Designing a nanobody against a bacterial ABM domain-containing protein

This site on a bacterial ABM domain-containing protein mixes aromatic and aliphatic side chains with acidic and polar ones, spread over helices, strands and loops. The chemical problem is to cover the greasy surface without leaving polar groups cut off from both water and a partner. All structures and binding effects here are computed, and would need checking in the laboratory.

Target sequence: MNTSSNVLVSIAVLKAKAGKEQALKQELLALVEPTRAEPGNLDYVLFKLRDEQGTFYMREAFRDQAALDAHFSMPYFQRFAATVDDLLEEPLQLIFLEQVSA

Starting nanobody: QVQLVESGGGLVQAGGSLRLSCAASGFTDGILVVAWFRRAPGKEREFVAAIDLVFGKTYYTDSVKGRFTISRDHAKNTVSLQMNSLRPEDTAVYYCARSRTLRYPTAEETYDYWGQGTRVTVSA

The two are predicted to dock like this:
């Protein structure tokens, strides 16, 4: 576990366009294993909002800003990035959090 | 400590070029967008260009399109503004700013941390 002062903890919120829900889900699932293999990734778990179609949450933790930036630069993330205008209803939201419990 | 540091400003003749750089350090709550704004003497601060660090999308105010290019240097962890074909009207203090949202990248209100600025003077 990294020192708490550098770790970036976040939740990504991704909302699919109507009719693109399964396509978005598959694209997000494809990010999971490669991201977990990154040296700077500490947590990466995909959730779907219960009782609503097409809203997904990615719970994330990266060692620091450089690790997060490296993640955005990976070929698999760039492939996802090339599809995002066709899949997302609105720009991705990334909510940074401070851990307050052990 | 949290810092945004601009560099590369100076005096240049019309038609010339300058490259501004913005270096960020110490942020533990994320950087998603980096933008350049400018304030000319006697005017309000205005949007110039932005780059989305997640997807690489770029945004420009109309008066700089085709002349200015915003880009990211992954090796140096900096964002640069290449300014070509400079005009006297580009004379301003240029500010680097960061946002923690991908929404409304041209709106000043989305930027919650600002550098001290670097002066660019374009002589006729």
């Amino acid at each position: 576990m990294n020192t708490s002062s550098n770790v970036l903890v976040s939740i990504a919120v991704l909302k699919a366009k109507a009719g693109k829900e399964q396509a978005l889900k598959q694209e997000l699932l494809a990010l999971v294993e490669p991201t977990r293999a990154e040296p700077g990734n500490l947590d990466y778990v995909l959730f779907k909002l219960r009782d609503e179609q097409g809203t997904f949450y990615m719970r994330e933790a990266f060692r620091d800003q450089a690790a997060l930036d490296a993640h955005f630069s990976m070929p698999y993330f760039q492939r996802f990035a090339a599809t995002v205008d066709d899949l997302l209803e609105e720009p991705l939201q990334l909510i940074f959090l401070e851990q307050v419990s052990a | 400590q949290v810092q945004l540091v601009e560099s590369g400003g100076g005096l240049v003749q019309a038609g010339g070029s300058l490259r501004l750089s913005c270096a960020a350090s110490g942020f533990t709550d994320g950087i998603l967008v980096v933008a350049w704004f400018r304030r000319a003497p006697g005017k309000e601060r205005e949007f110039v260009a932005a780059i989305d660090l997640v997807f690489g999308k770029t945004y420009y105010t109309d008066s700089v399109k085709g002349r200015f290019t915003i880009s990211r240097d992954h090796a140096k962890n900096t964002v640069s503004l290449q300014m070509n074909s400079l005009r006297p009207e580009d004379t301003a203090v240029y500010y680097c700013a960061r946002s923690r949202t991908l929404r409304y990248p041209t709106a000043e209100e989305t930027y919650d941390y600002w550098g001290q600025g670097t002066r660019v003077t374009v002589s006729a």

Each round mutates the working design, the best nanobody so far. Mutations are always in the binder, and the residues they contact belong to the target.

Round 1. G30->H, V54->I and F55->Y sharply reduce predicted binding. In the binder's CDR2, V54 rests against target F72 and F77, while F55 covers F77, F80, A81, V84 and L92. G30, in CDR1, only grazes the target. The variant cannot be placed reliably, so the responsible mutation is unknown, and the starting design stays.

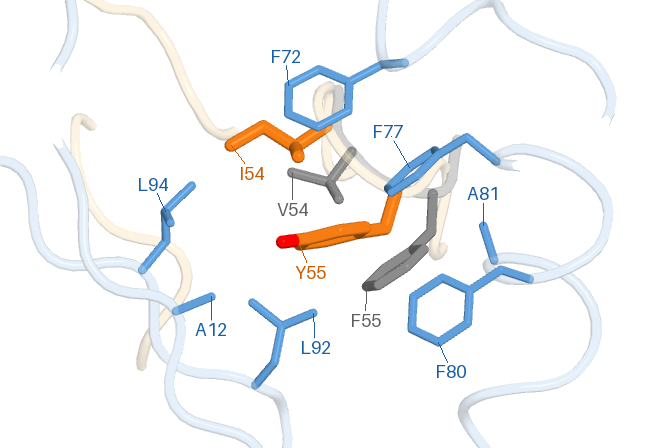
F55->Y and V54->I near target F72, F77, F80 and L92, with old side chains gray, new ones orange and target residues blue. The close-ups each come from a single predicted structure, whose polar contacts are dashed; the text goes by what most predictions agree on, which may be fewer bonds.

Round 2. G56->L is expected to hurt and is dropped. Neither glycine nor leucine makes a lasting target contact at this CDR2 position, so the contacts do not explain the loss.

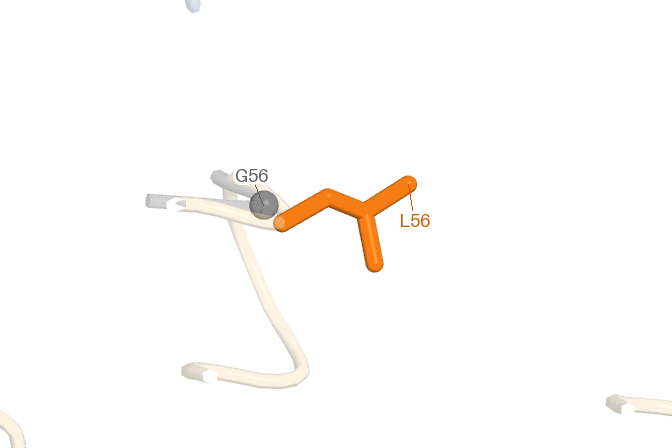
G56->L, with no target residue close enough to draw.

Round 3. With D29->R and L32->Y in CDR1, the nanobody is expected to be a much weaker binder. D29 only brushes the target, but L32 lies against L94 and F96. Tyrosine may be too large there, although the variant has no dependable pose and the charge reversal could also matter. Neither mutation is kept.

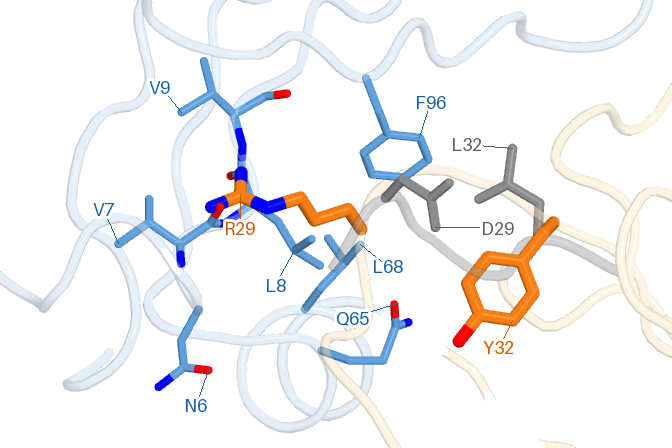
L32->Y and D29->R, laid onto the earlier design's pose, near target L8, Q65 and F96.

Round 4. L102->N is predicted to be very harmful. This CDR3 leucine sits against target L92, and with asparagine no convincing complex emerges. A polar amide probably substitutes poorly in a contact between hydrocarbon chains, so leucine stays.

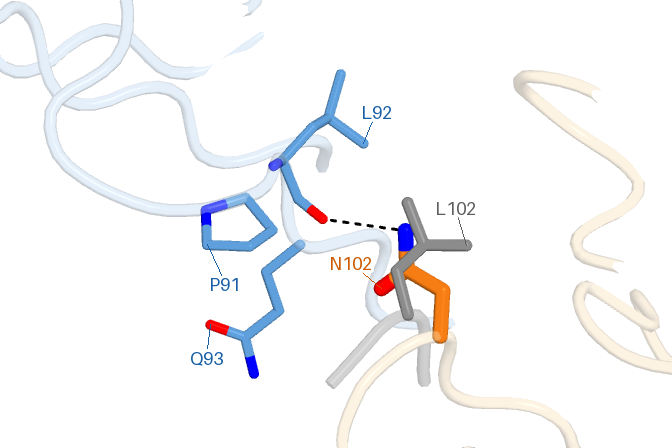
L102->N beside target P91, L92 and Q93.

Round 5. V54->W underperforms badly in silico and is rejected. Valine fits against target F72 and F77, whereas the tryptophan variant finds no reliable placement. Aromatic neighbours can suit tryptophan, but here its double ring likely needs more room than is available.

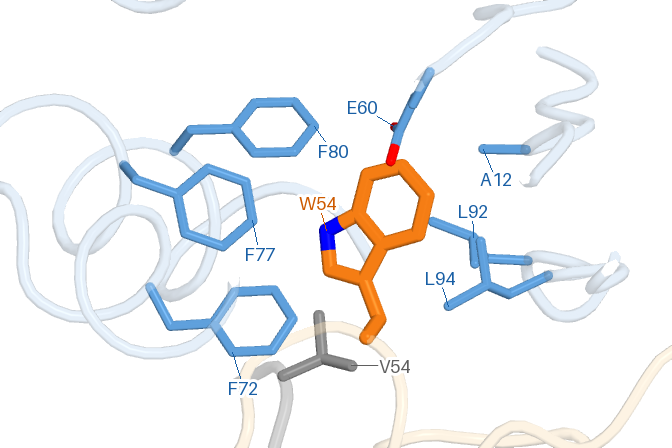
V54->W among target F72, F77, F80 and L94.

Round 6. F27->E, V54->M and F55->L reduce predicted binding. M54 keeps valine's partners and also reaches target L92 and L94, but L55 gives up F80, V84 and L92, and E27 loses a faint CDR1 contact with Q65. Removing the aromatic rings may outweigh the contacts gained here and elsewhere. The set is discarded.

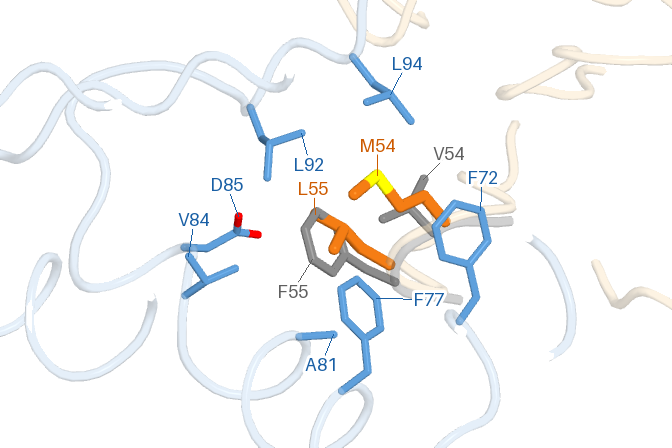
F55->L and V54->M near target F72, F77, A81 and L92.

Round 7. R100->W, in CDR3, is expected to hurt greatly. Arginine only skims target L94, and the variant's pose is uncertain, leaving the size of the loss unexplained. The starting nanobody remains the working design.

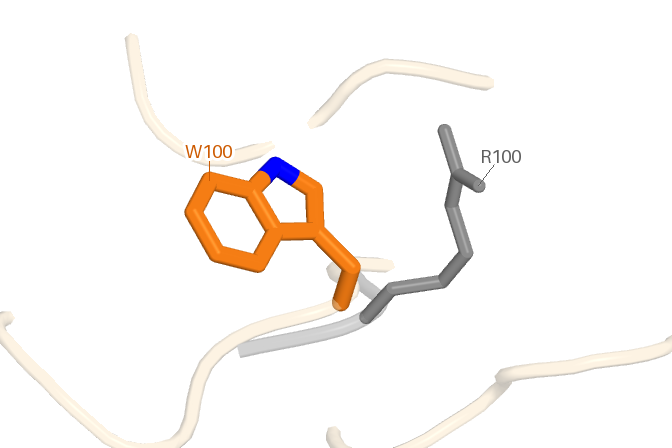
R100->W, with no target residue within drawing range.

Round 8. Together, F55->Y, G56->L and K57->R improve predicted binding and enter the working design. Y55 leaves target F77 and F80 but retains A81, V84 and L92, adding a hydrogen bond to the L92 backbone. Previously unengaged positions join in: L56 meets Q78, and R57 forms a salt bridge with D85. The new polar pairings plausibly help, though no mutation can be credited alone. Since G56->L lost by itself in round 2, context evidently matters.

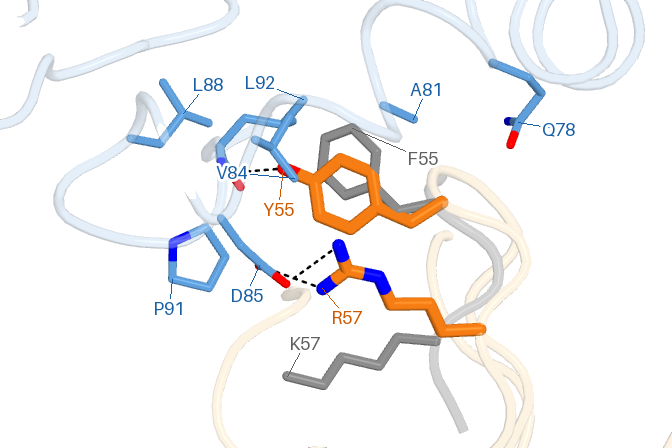
F55->Y and K57->R near target A81, V84, D85 and L92.

Round 9. G30->K with L56->P is predicted to be strongly harmful, and both are dropped. G30 lies lightly against target L8, Q65 and F96, and L56 contacts Q78; the variant has no trustworthy pose. Lysine might crowd the interface, or proline might distort CDR2.

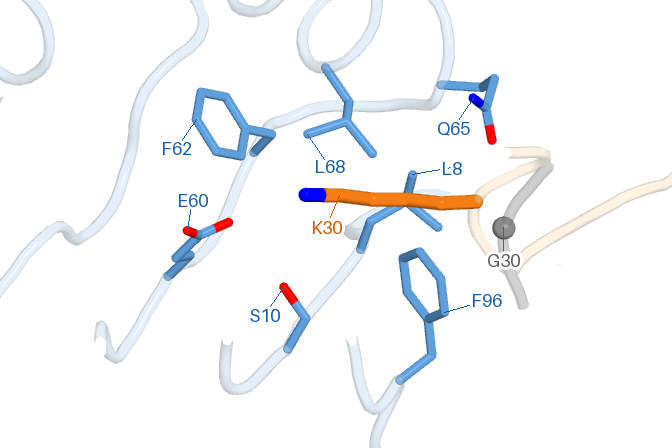
G30->K, laid onto the earlier design's pose, near target L8, Q65 and F96.

Round 10. The variant carrying L53->Y and R103->H outperforms the working design in silico and replaces it. Y53, in CDR2, makes only glancing contact with target F72. In CDR3, H103 trades arginine's salt bridge with E90 for packing against that residue, while keeping P91. Elsewhere, binder V54 gains L92, L102 gains P91 and H74 hydrogen-bonds to D69, although L32 loses F96. The benefit may come from this broader resettling.

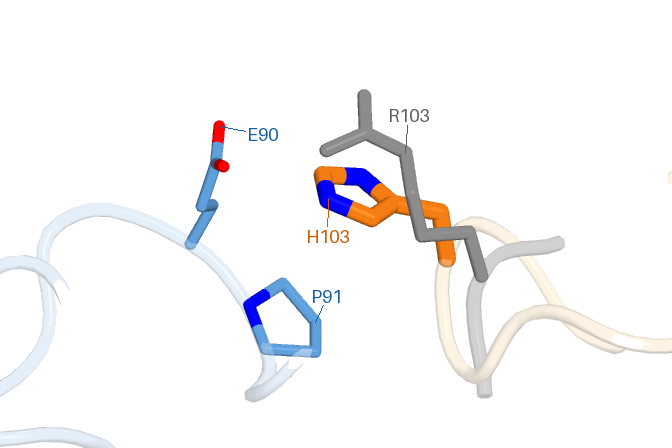
R103->H beside target E90 and P91.

Round 11. After G30->D and L102->F, predicted binding is greatly reduced. D30 settles against target F96, but F102 loses L92 and keeps only P91. Binder H103 also leaves E90 and P91, and L56 leaves Q78. The larger ring may displace CDR3, though the added charge could contribute. Neither is retained.

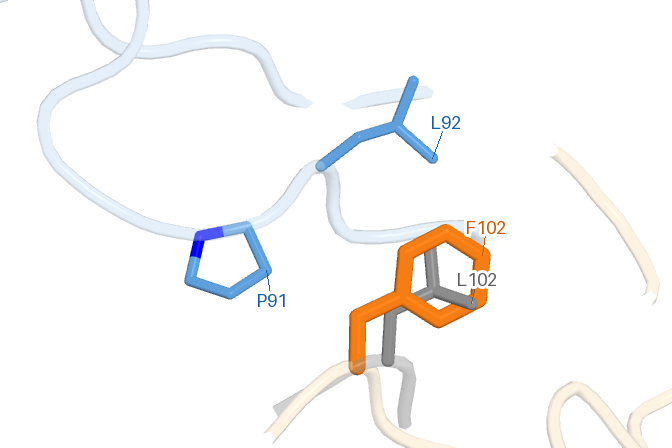
L102->F beside target P91 and L92.

Round 12. G30->M plus V54->W is expected to give a far weaker binder and is set aside. G30 grazes target F96, and V54 now nestles against F72, F77 and L92. The variant cannot be confidently positioned, echoing round 5 and suggesting that tryptophan alone could account for the loss.

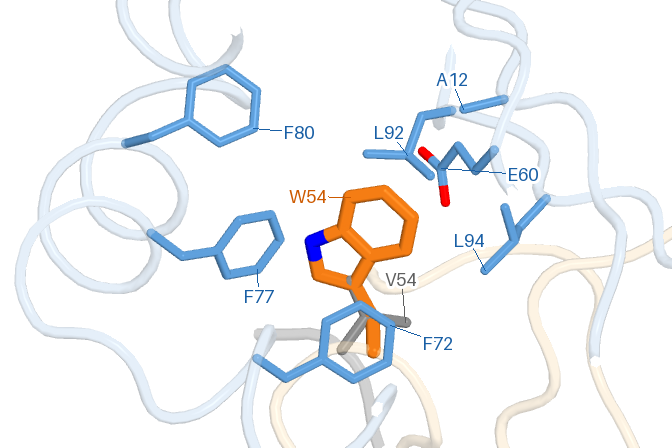
V54->W among target F72, F77, L92 and L94.

Round 13. D29->E, Y53->F and V54->P underperform severely in silico and are not carried forward. D29 and Y53 have only marginal target contacts, so disturbed packing of V54 against F72, F77 and L92 is a natural suspect. With no reliable pose, that remains a guess.

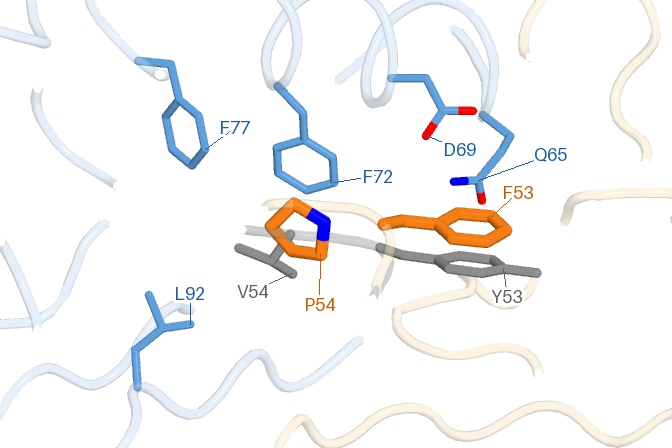
V54->P and Y53->F near target D69, F72, F77 and L92.

Round 14. L56->F and R57->H are predicted to be harmful, so the working design stands. F56 still meets target Q78, but H57 loses arginine's salt bridge with D85 and hydrogen bond to the A81 backbone. Histidine, shorter and mostly neutral, probably cannot replace these links, and new CDR1 contacts apparently do not compensate.

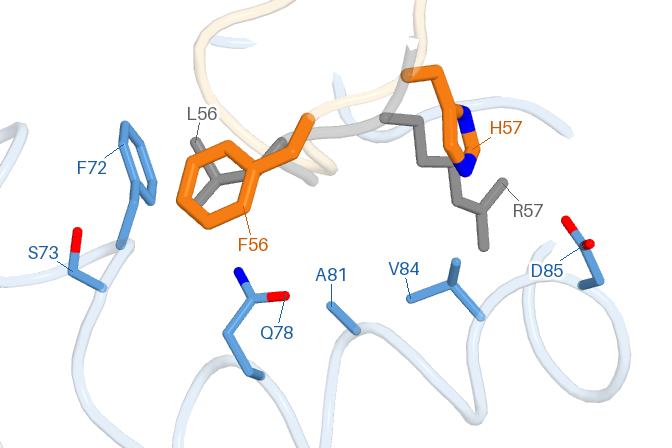
L56->F and R57->H near target Q78, A81 and D85.

Round 15. Y55->F, H103->R and E108->A reduce predicted binding steeply and are rejected. F55 regains target F77 but lacks the hydroxyl for bonding to the L92 backbone. R103 restores the E90 salt bridge but leaves P91. Position 108, in CDR3, has no stable contact either way. The result fits a preference for Y55 and H103, although an indirect effect of E108->A is possible.

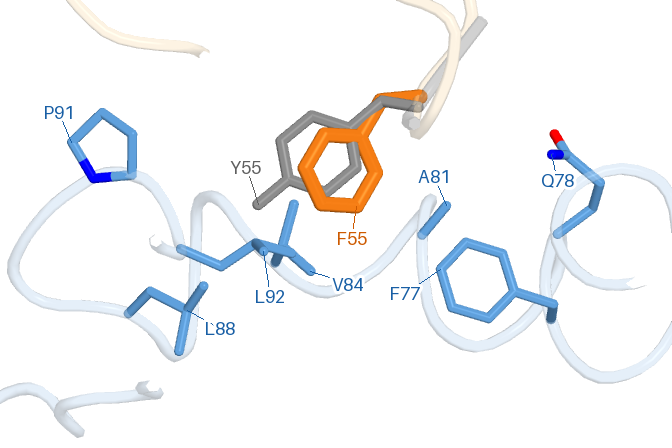
Y55->F near target F77, A81, V84 and L92.

Round 16. T28->L is expected to help and is kept. Threonine only brushes target F96, whereas leucine lies against N6 and L8. The neighbouring binder residue F27 now also engages L8 and Q65, with a backbone hydrogen bond to the latter. The longer hydrophobic side chain seems to seat CDR1 more closely.

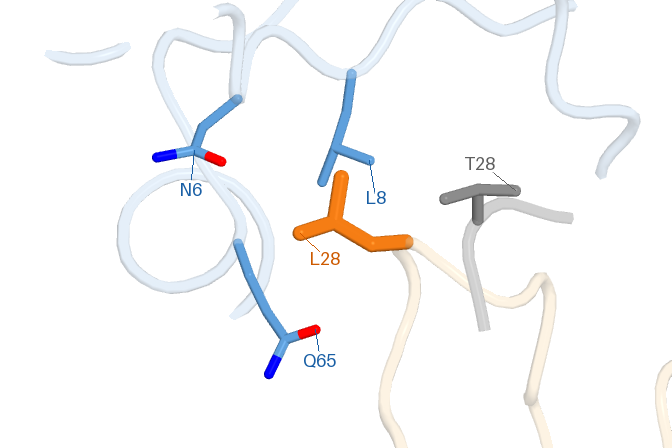
T28->L near target N6, L8 and Q65.

The best design overall comes from round 16 and is predicted to bind far better than the start. It carries T28->L, L53->Y, F55->Y, G56->L, K57->R and R103->H.

Final nanobody: QVQLVESGGGLVQAGGSLRLSCAASGFLDGILVVAWFRRAPGKEREFVAAIDYVYLRTYYTDSVKGRFTISRDHAKNTVSLQMNSLRPEDTAVYYCARSRTLHYPTAEETYDYWGQGTRVTVSA

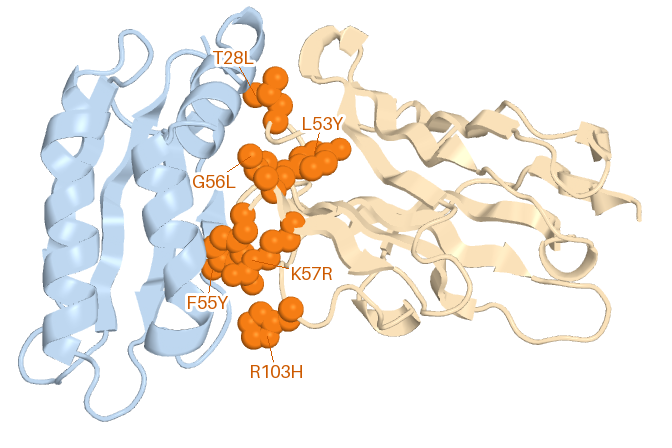
The final complex, with the target pale blue, the binder pale orange and side chains that differ from the start as orange spheres.

The predictions favor hydrophobic side chains of well-matched size across the binder's loops. In CDR1, F27 spreads over target L8, L68, F72 and F96, L28 meets N6 and L8, and L32 covers L94. Compact V54 suits the F72 and F77 patch, and L102 suits P91 and L92.

They also favor polar groups with definite partners: binder Y55 with the L92 backbone, R57 with D85, and H103 against E90 and P91. Support for these, and for L56 against Q78, comes from combined mutations. Framework R72 and N77, never varied, pair with target D69 and Q65, respectively.

The predictions argue against tryptophan at binder positions 54 and 100 and asparagine at 102. More tentatively, they discourage replacing G30, enlarging L102, shortening R57 or putting proline at 54 or 56.